The target is a fungal N-terminal domain-containing protein from Aspergillus.

Target sequence: MSDSTGNMPNYNEILSQISVNLNNALNTFGASSRQYQTVLEILKDCLRRIDRDQDHKPQALDADTLSLAMGFLEIGNTASA

Starting binder sequence: SPSSITEAIALLIDLLKLFDYVEEKLEAKKDGDPPPPVDIDEIDEKADELIQRVPRIFESVDDEIIILIILNKLSSLLEAVGKLKNA

The predicted pose of the binder on its target:
Amino acid sequence: MSDSTGNMPNYNEILSQISVNLNNALNTFGASSRQYQTVLEILKDCLRRIDRDQDHKPQALDADTLSLAMGFLEIGNTASA
Amino acid sequence: SPSSITEAIALLIDLLKLFDYVEEKLEAKKDGDPPPPVDIDEIDEKADELIQRVPRIFESVDDEIIILIILNKLSSLLEAVGKLKNA
Repeated sequence: MSDSTGNMPNYNEILSQISVNLNNALNTFGASSRQYQTVLEILKDCLRRIDRDQDHKPQALDADTLSLAMGFLEIGNTASA
Repeated sequence: SPSSITEAIALLIDLLKLFDYVEEKLEAKKDGDPPPPVDIDEIDEKADELIQRVPRIFESVDDEIIILIILNKLSSLLEAVGKLKNA
């Protein structure tokens, strides 16, 4: 398991864990459920924090991890539109 | 802040309690006895209540380890609830 240096924030791990939660919420409650939408709010908060931090401390995000998270965001936005 | 950490610990305890309850119900089904009465709507409501507490914790707690532990236990709970609803 390759990892970045040990002092960086764990945004890749946090995004990965949020994505697991979104997948479980999708399967358990459905994309339109309040439960899925609340976990999606957690994802949105995480993305806003990453965007803010990238302005000051740019870090490499794993492209596959980010792409997966963005997929759950799209599912949620479509279900609530 | 100390109050945000206290809230995070309280949430983690409540996640573990609900998880244990759901797992107990799943194990009872596997034993082949008549299934115990399980109020799925009550479990959904309790899970929803816990989920609603997560965004504030995520916003107010800077400790990444605490956040990851909560997210891990939440994912375990959501998976277990899904199994129970599909059983």

All structures here are computed, and every effect is a prediction assessed at the modelled interface rather than a measurement.

## Step 1: D48L

With D48L, predicted binding is much stronger than in the starting design, and the variant becomes the running best. The aspartate on binder helix 2 forms a salt bridge with target R34 and touches target Q35. Leucine gives up the salt bridge and lies against both residues, suggesting that covering their aliphatic portions is worth more here than pairing charges. Elsewhere, binder D44 gains a backbone hydrogen bond to target Q35, and binder I51 and V81 reach target V39 and F29, respectively. Binder P55 loses target T38, and binder F58 loses target I14 and I18.

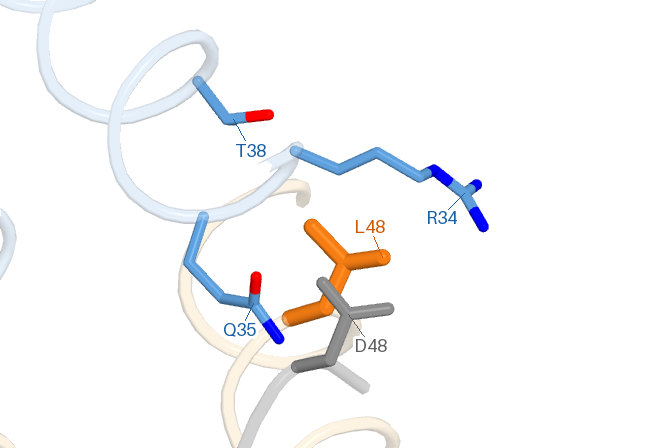
D48L beside target R34, Q35 and T38, with the old side chain in gray, the new one in orange and target residues in blue. Here and below, any dashes link polar atoms that lie close in one sampled model; the text goes by what most predictions agree on, which may be fewer bonds.

## Step 2: L48D/E59Q/S75N

L48D/E59Q/S75N sends computed binding sharply down and is discarded. The restored aspartate touches target Q35 but does not recover its salt bridge with target R34. Binder Q59 replaces a potential repulsion from target D45 with a hydrogen bond, while binder N75 touches target V20 and hydrogen-bonds to target N21 and N24. Given step 1, losing the leucine probably outweighs these additions, although the substitutions are not separated.

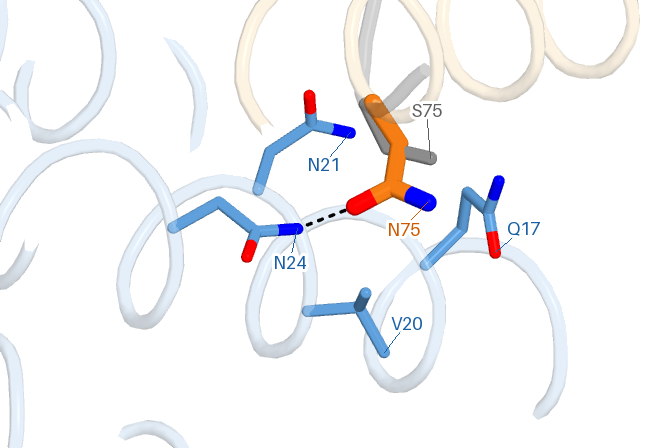
S75N with target Q17, V20, N21 and N24.

## Step 3: S75A/L78I/E79K

S75A/L78I/E79K outperforms the running best in silico and replaces it. All three positions lie on binder helix 3. The hydrogen bonds from position 75 to target N21 and N24 use the binder backbone, so they survive with alanine, which also favors a helix more than serine does. Isoleucine at 78 keeps the leucine's contacts with target N24, A25 and F29 and adds side-chain contact with target T28. Binder K79 only grazes the target. A closer fit at 78 is plausible, but the gain belongs to the set.

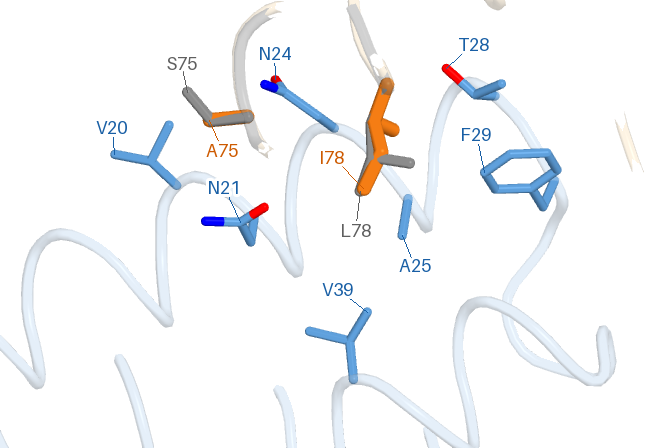
L78I and S75A among target V20, N21, N24, A25, T28, F29 and V39.

## Step 4: S4I

S4I is predicted to be neutral and is not retained. Position 4 lies on binder helix 1, where neither serine nor isoleucine makes lasting contact with the target, so the added hydrophobic surface has no partner across the interface.

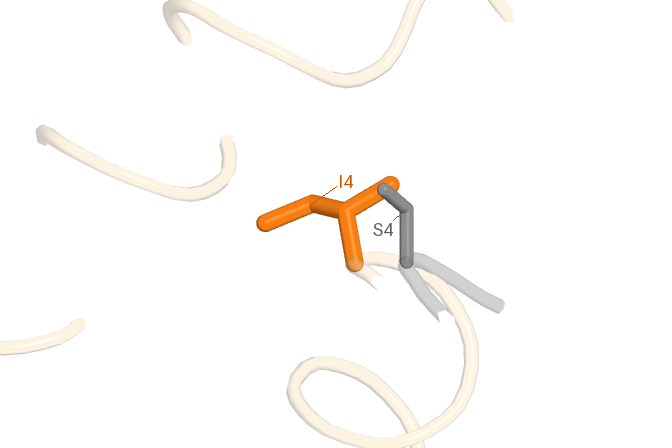
S4I, with no target residue near enough to be drawn.

## Step 5: D44E/E64R/L74F

D44E/E64R/L74F is predicted to be strongly deleterious, and the running best stands. Beforehand, binder D44 engages target F29 and Q35, binder L74 rests against target N21, and binder E64 contacts target P9 and N10 while lying near the similarly charged target E13. Arginine might be expected to suit that acidic neighbor, but the variant cannot be placed reliably on the target. Each new side chain is larger, so crowding is possible, though no contacts are available to identify the cause.

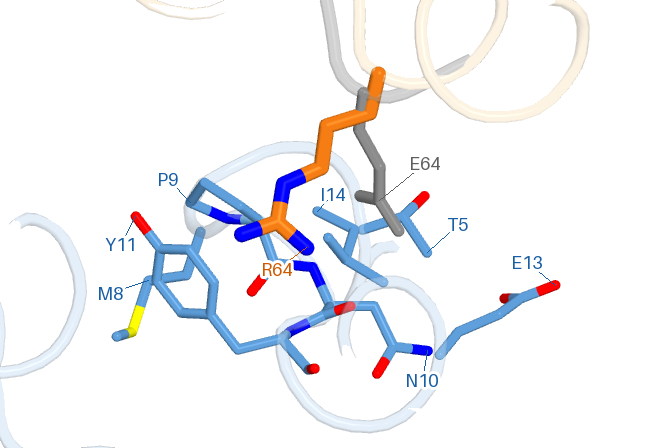
E64R, with the variant superimposed on the earlier design's pose, near target M8, P9, N10, E13 and I14.

## Step 6: E64I/I78V

Predicted binding is weaker with E64I/I78V, and neither substitution is kept. Isoleucine at the start of binder helix 3 reaches target I14 and removes the charge near target E13, but it cannot preserve the glutamate's hydrogen bond to the backbone of target N10. Valine at 78 touches the same target residues as isoleucine with one carbon fewer. The lost hydrogen bond, a looser fit at 78, or both could account for the decline.

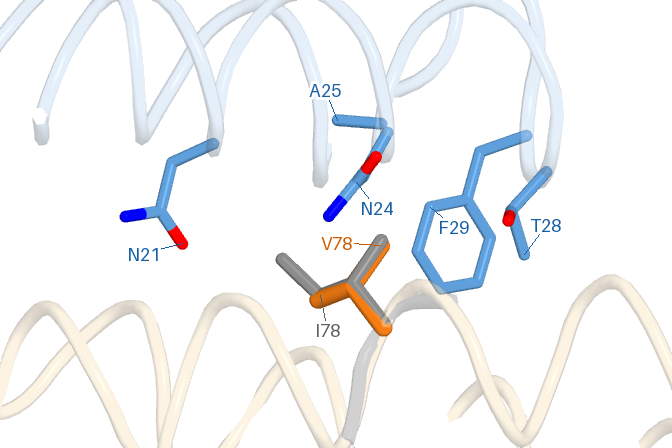
I78V with target N21, N24, A25, T28 and F29.

## Step 7: F58L/E59R

F58L/E59R is superior by the score and becomes the running best. On binder helix 2, E59 places a negative charge near target D45. Arginine turns this into salt bridges with target E41 and D45 and also lies against the latter. Leucine at 58 loses the backbone hydrogen bond to target R49 and only brushes that residue and target I42. Binder P55 regains target T38 and binder I67 meets target I14, while binder I51 leaves target V39. Charge complementarity is the likeliest explanation, though E59R is not tested alone.

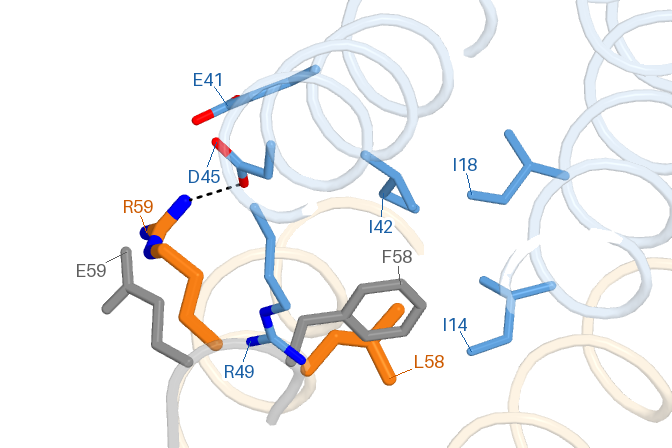
F58L and E59R with target I14, I18, E41, I42, D45 and R49.

## Step 8: S4I/P36V

S4I/P36V leaves computed binding essentially unchanged and is set aside. Binder position 4 again stays clear of the target, as do both proline and valine at binder loop position 36. Any change in loop flexibility has no evident effect on the interface.

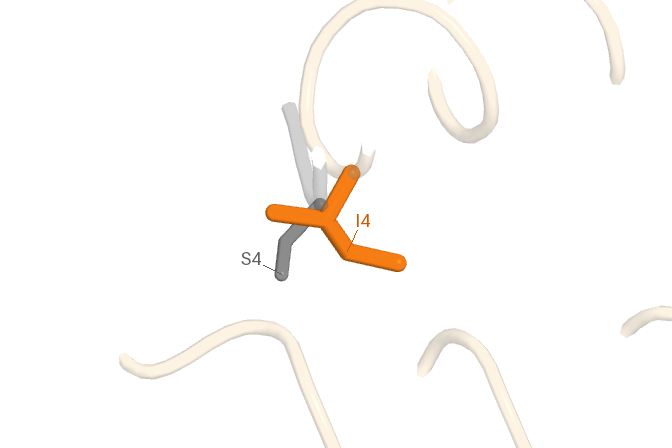
S4I, without any target residue in drawing range.

## Step 9: A47L

A47L underperforms in silico, so alanine stays. On binder helix 2, the alanine just reaches target F29, whereas leucine presses against the ring. Binder I51 gains target V39, but binder I78 loses target F29, binder V81 loses target T28, and binder P55 loses target T38. The larger side chain appears to win its contact by disturbing the fit of its neighbors.

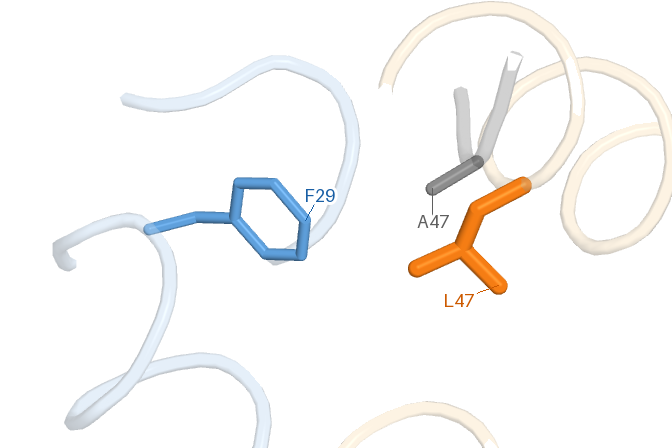
A47L next to target F29.

## Step 10: L15M

For L15M, predicted binding is about the same, and the running best is unchanged. The substitution exchanges one hydrophobic side chain for another on binder helix 1, and neither engages the target persistently.

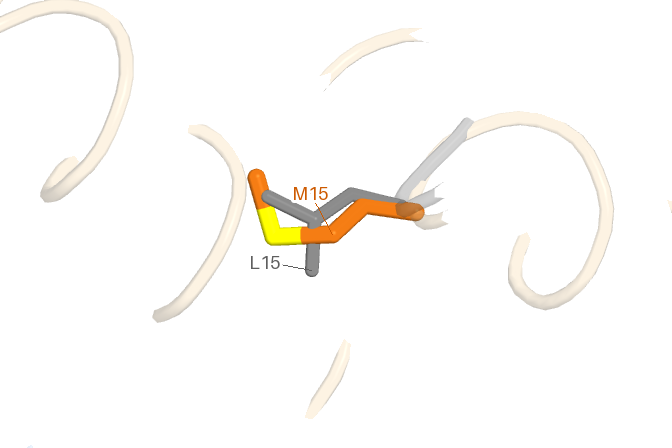
L15M, with no target residue close enough to show.

## Step 11: I40F

I40F ties with the running best by the score and is not adopted. Position 40 lies on binder helix 2, but neither isoleucine nor the larger phenylalanine holds a contact with the target. Binder K85 settles against target T28 without a discernible benefit.

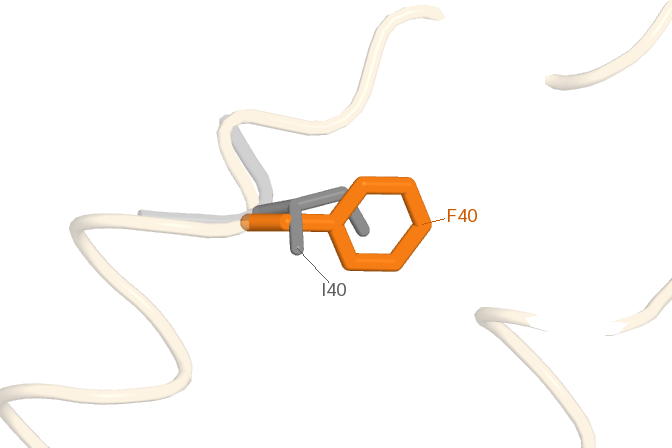
I40F, with no target residue in drawing range.

## Step 12: L71V

With L71V, computed binding goes down steeply, and leucine is retained. From the middle of binder helix 3, L71 reaches target Q17 and I18. The shorter valine keeps target Q17 and the backbone hydrogen bond to target N21 but loses target I18. Binder E64 also shifts toward target I14 and loses its hydrogen bond to target N10. The site seems to need leucine's shape, and valine's branching beside the backbone is also less favorable in a helix.

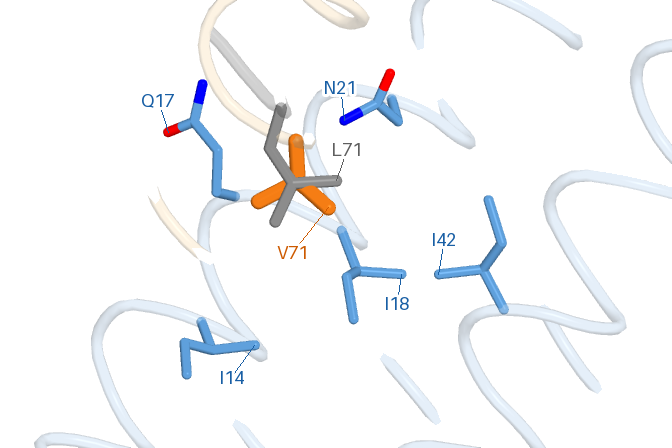
L71V with target I14, Q17, I18, N21 and I42.

## Step 13: L15M/P55L

L15M/P55L performs on a par with the running best in silico and is not carried forward. Binder M15 remains away from the target. Leucine at 55, on binder helix 2, keeps the proline's contacts with target T38 and I42 and adds target E41, while binder I51 regains target V39. Since L15M alone is neutral, these extra contacts appear to add little.

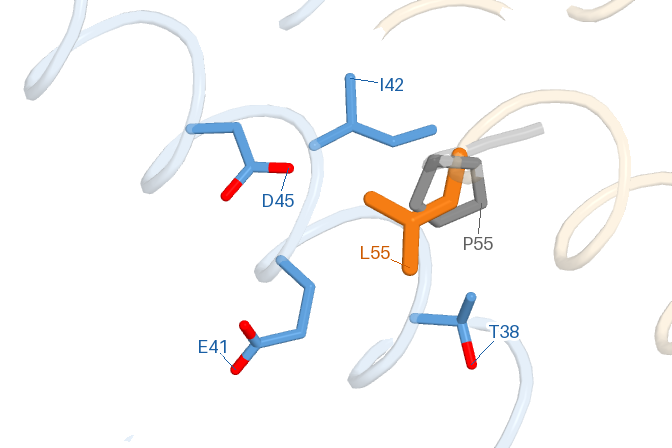
P55L with target T38, E41, I42 and D45.

## Step 14: A47V/L68S

A47V/L68S is inferior by the score and is dropped. Like leucine in step 9, valine at 47 makes fuller contact with target F29, and binder P55 again loses target T38. On binder helix 3, serine at 68 exchanges the leucine's packing against target E13, I14 and Q17 for hydrogen bonds to Q17. Small gains elsewhere, including binder L58 against target I42, do not compensate. Either the added bulk at 47 or the lost hydrophobic surface at 68 could be responsible.

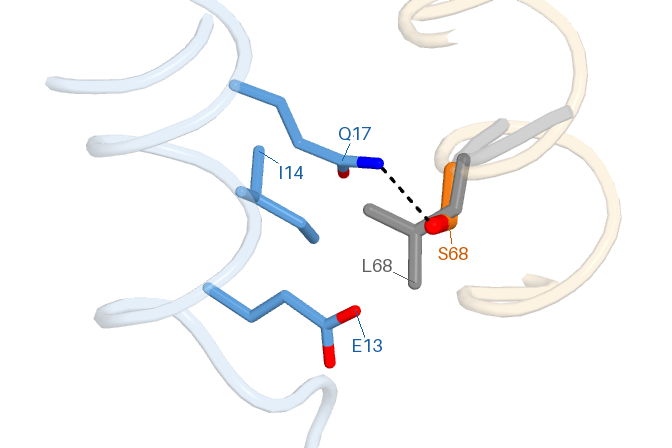
L68S with target E13, I14 and Q17.

## Step 15: P55L/L68S

The predicted effect of P55L/L68S is neutral, so the running best remains. Binder L55 again extends to target E41, and binder S68 again hydrogen-bonds to target Q17. Because P55L makes little difference in step 13, the polar contacts at 68 may roughly replace the lost packing. This points to A47V as the likelier liability in step 14, although compensation by binder L55 is not excluded.

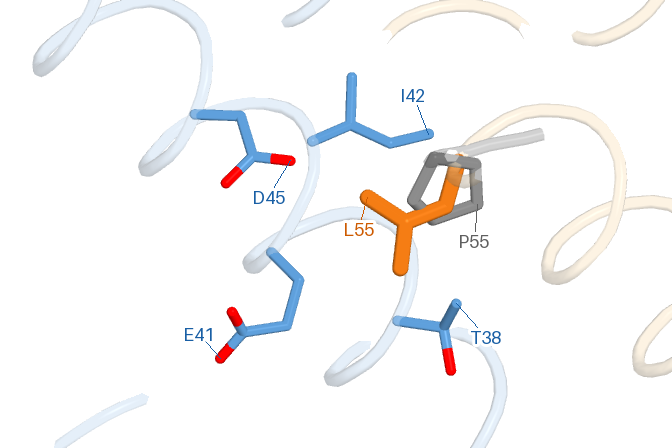
P55L beside target T38, E41, I42 and D45.

## Step 16: S60E/V61L

S60E/V61L moves computed binding neither up nor down appreciably and is left out. At the end of binder helix 2, neither serine nor glutamate at 60 holds on to the target. In the following loop, leucine at 61 skims target R49 just as valine does, so these positions appear peripheral.

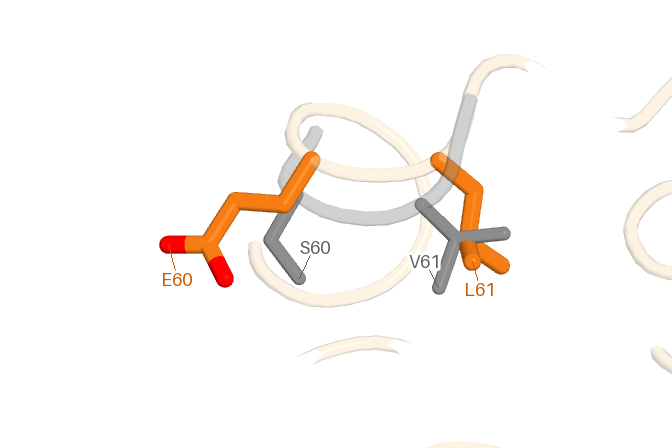
S60E and V61L, with no target residue near enough to appear.

## Step 17: Q52E/P55L

With Q52E/P55L, predicted binding is comparable to that of the running best, which is kept. Glutamine at 52, on binder helix 2, lightly touches target R34 and T38, whereas glutamate forms a salt bridge with R34. Binder L55 contacts target E41 and I42 but no longer T38, and binder R59 loses its close packing with target D45. These changes may offset one another. As in step 1, a salt bridge to target R34 shows no clear advantage.

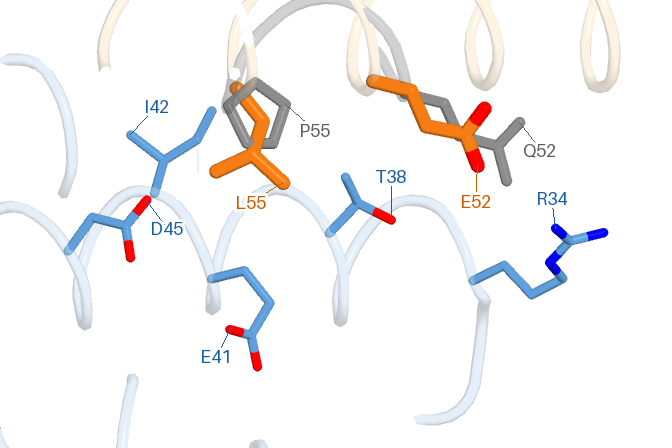
Q52E and P55L with target R34, T38, E41, I42 and D45.

## Step 18: L71I/I78V

L71I/I78V underperforms by a wide margin in silico and is rejected. Both new side chains keep their predecessors' partners: target Q17 and I18 for position 71, and target N24, A25 and F29 for position 78. Binder L68 loses target Q17 and binder A75 moves against target N21, but these shifts hardly explain so large a drop. Isoleucine branches beside the backbone, as valine does in step 12, and may fit position 71 poorly. I78V also appears in the unfavorable step 6, so either substitution may contribute.

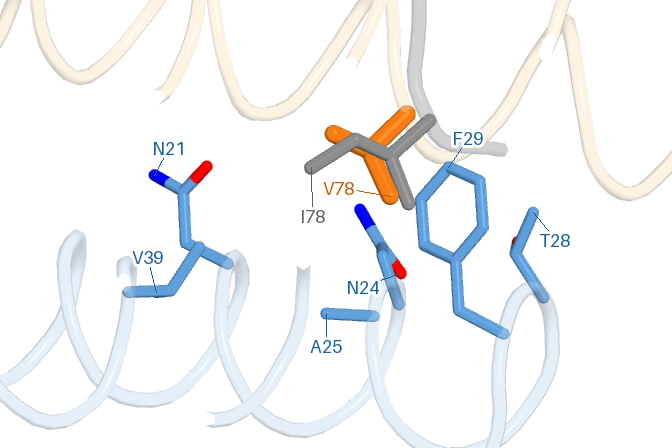
I78V among target N21, N24, A25, T28, F29 and V39.

## The resulting design

The best design overall comes from step 7 and carries D48L/F58L/E59R/S75A/L78I/E79K. Its interface is modelled with confidence, and its predicted binding is much stronger than that of the starting design.

Final binder sequence: SPSSITEAIALLIDLLKLFDYVEEKLEAKKDGDPPPPVDIDEIDEKALELIQRVPRILRSVDDEIIILIILNKLASLIKAVGKLKNA

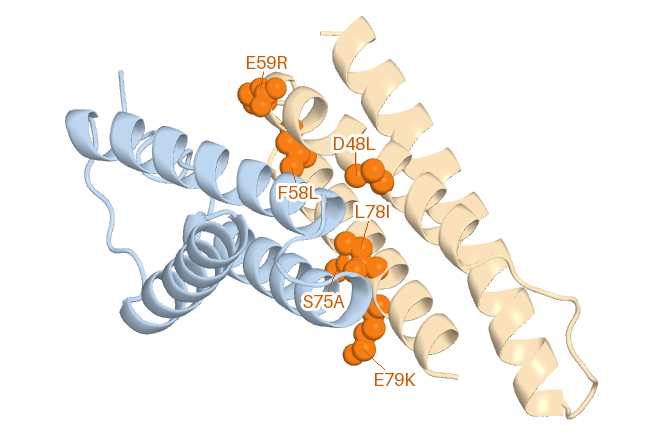
The whole final complex, with the target in pale blue, the binder in pale orange and side chains that differ from the start as orange spheres.

## What the target favors

The predictions favor a largely hydrophobic face on binder helices 2 and 3. The clearest evidence is for leucine at binder position 48, against target R34 and Q35, and leucine at 71, against target Q17 and I18. Binder I51, V54 and P55 cover the target surface around T38 and I42, while binder I78 and V81 meet the region around target T28 and F29. Isoleucine at 78 and alanine at 75 are supported as part of a combination, as is arginine at 59, which complements target E41 and D45. Binder E64 and its hydrogen bond to target N10 appear worth preserving.

The predictions argue against aspartate at binder position 48, valine at 71 and leucine at 47, where a small side chain seems to fit best. With less certainty, they also disfavor isoleucine at 71, valine at 47 or 78, and enlarging positions 44, 64 and 74 together. Binder position 55 accepts leucine and 68 may accept serine, while the substitutions tried at 4, 15, 36, 40, 52, 60 and 61 bring no predicted gain.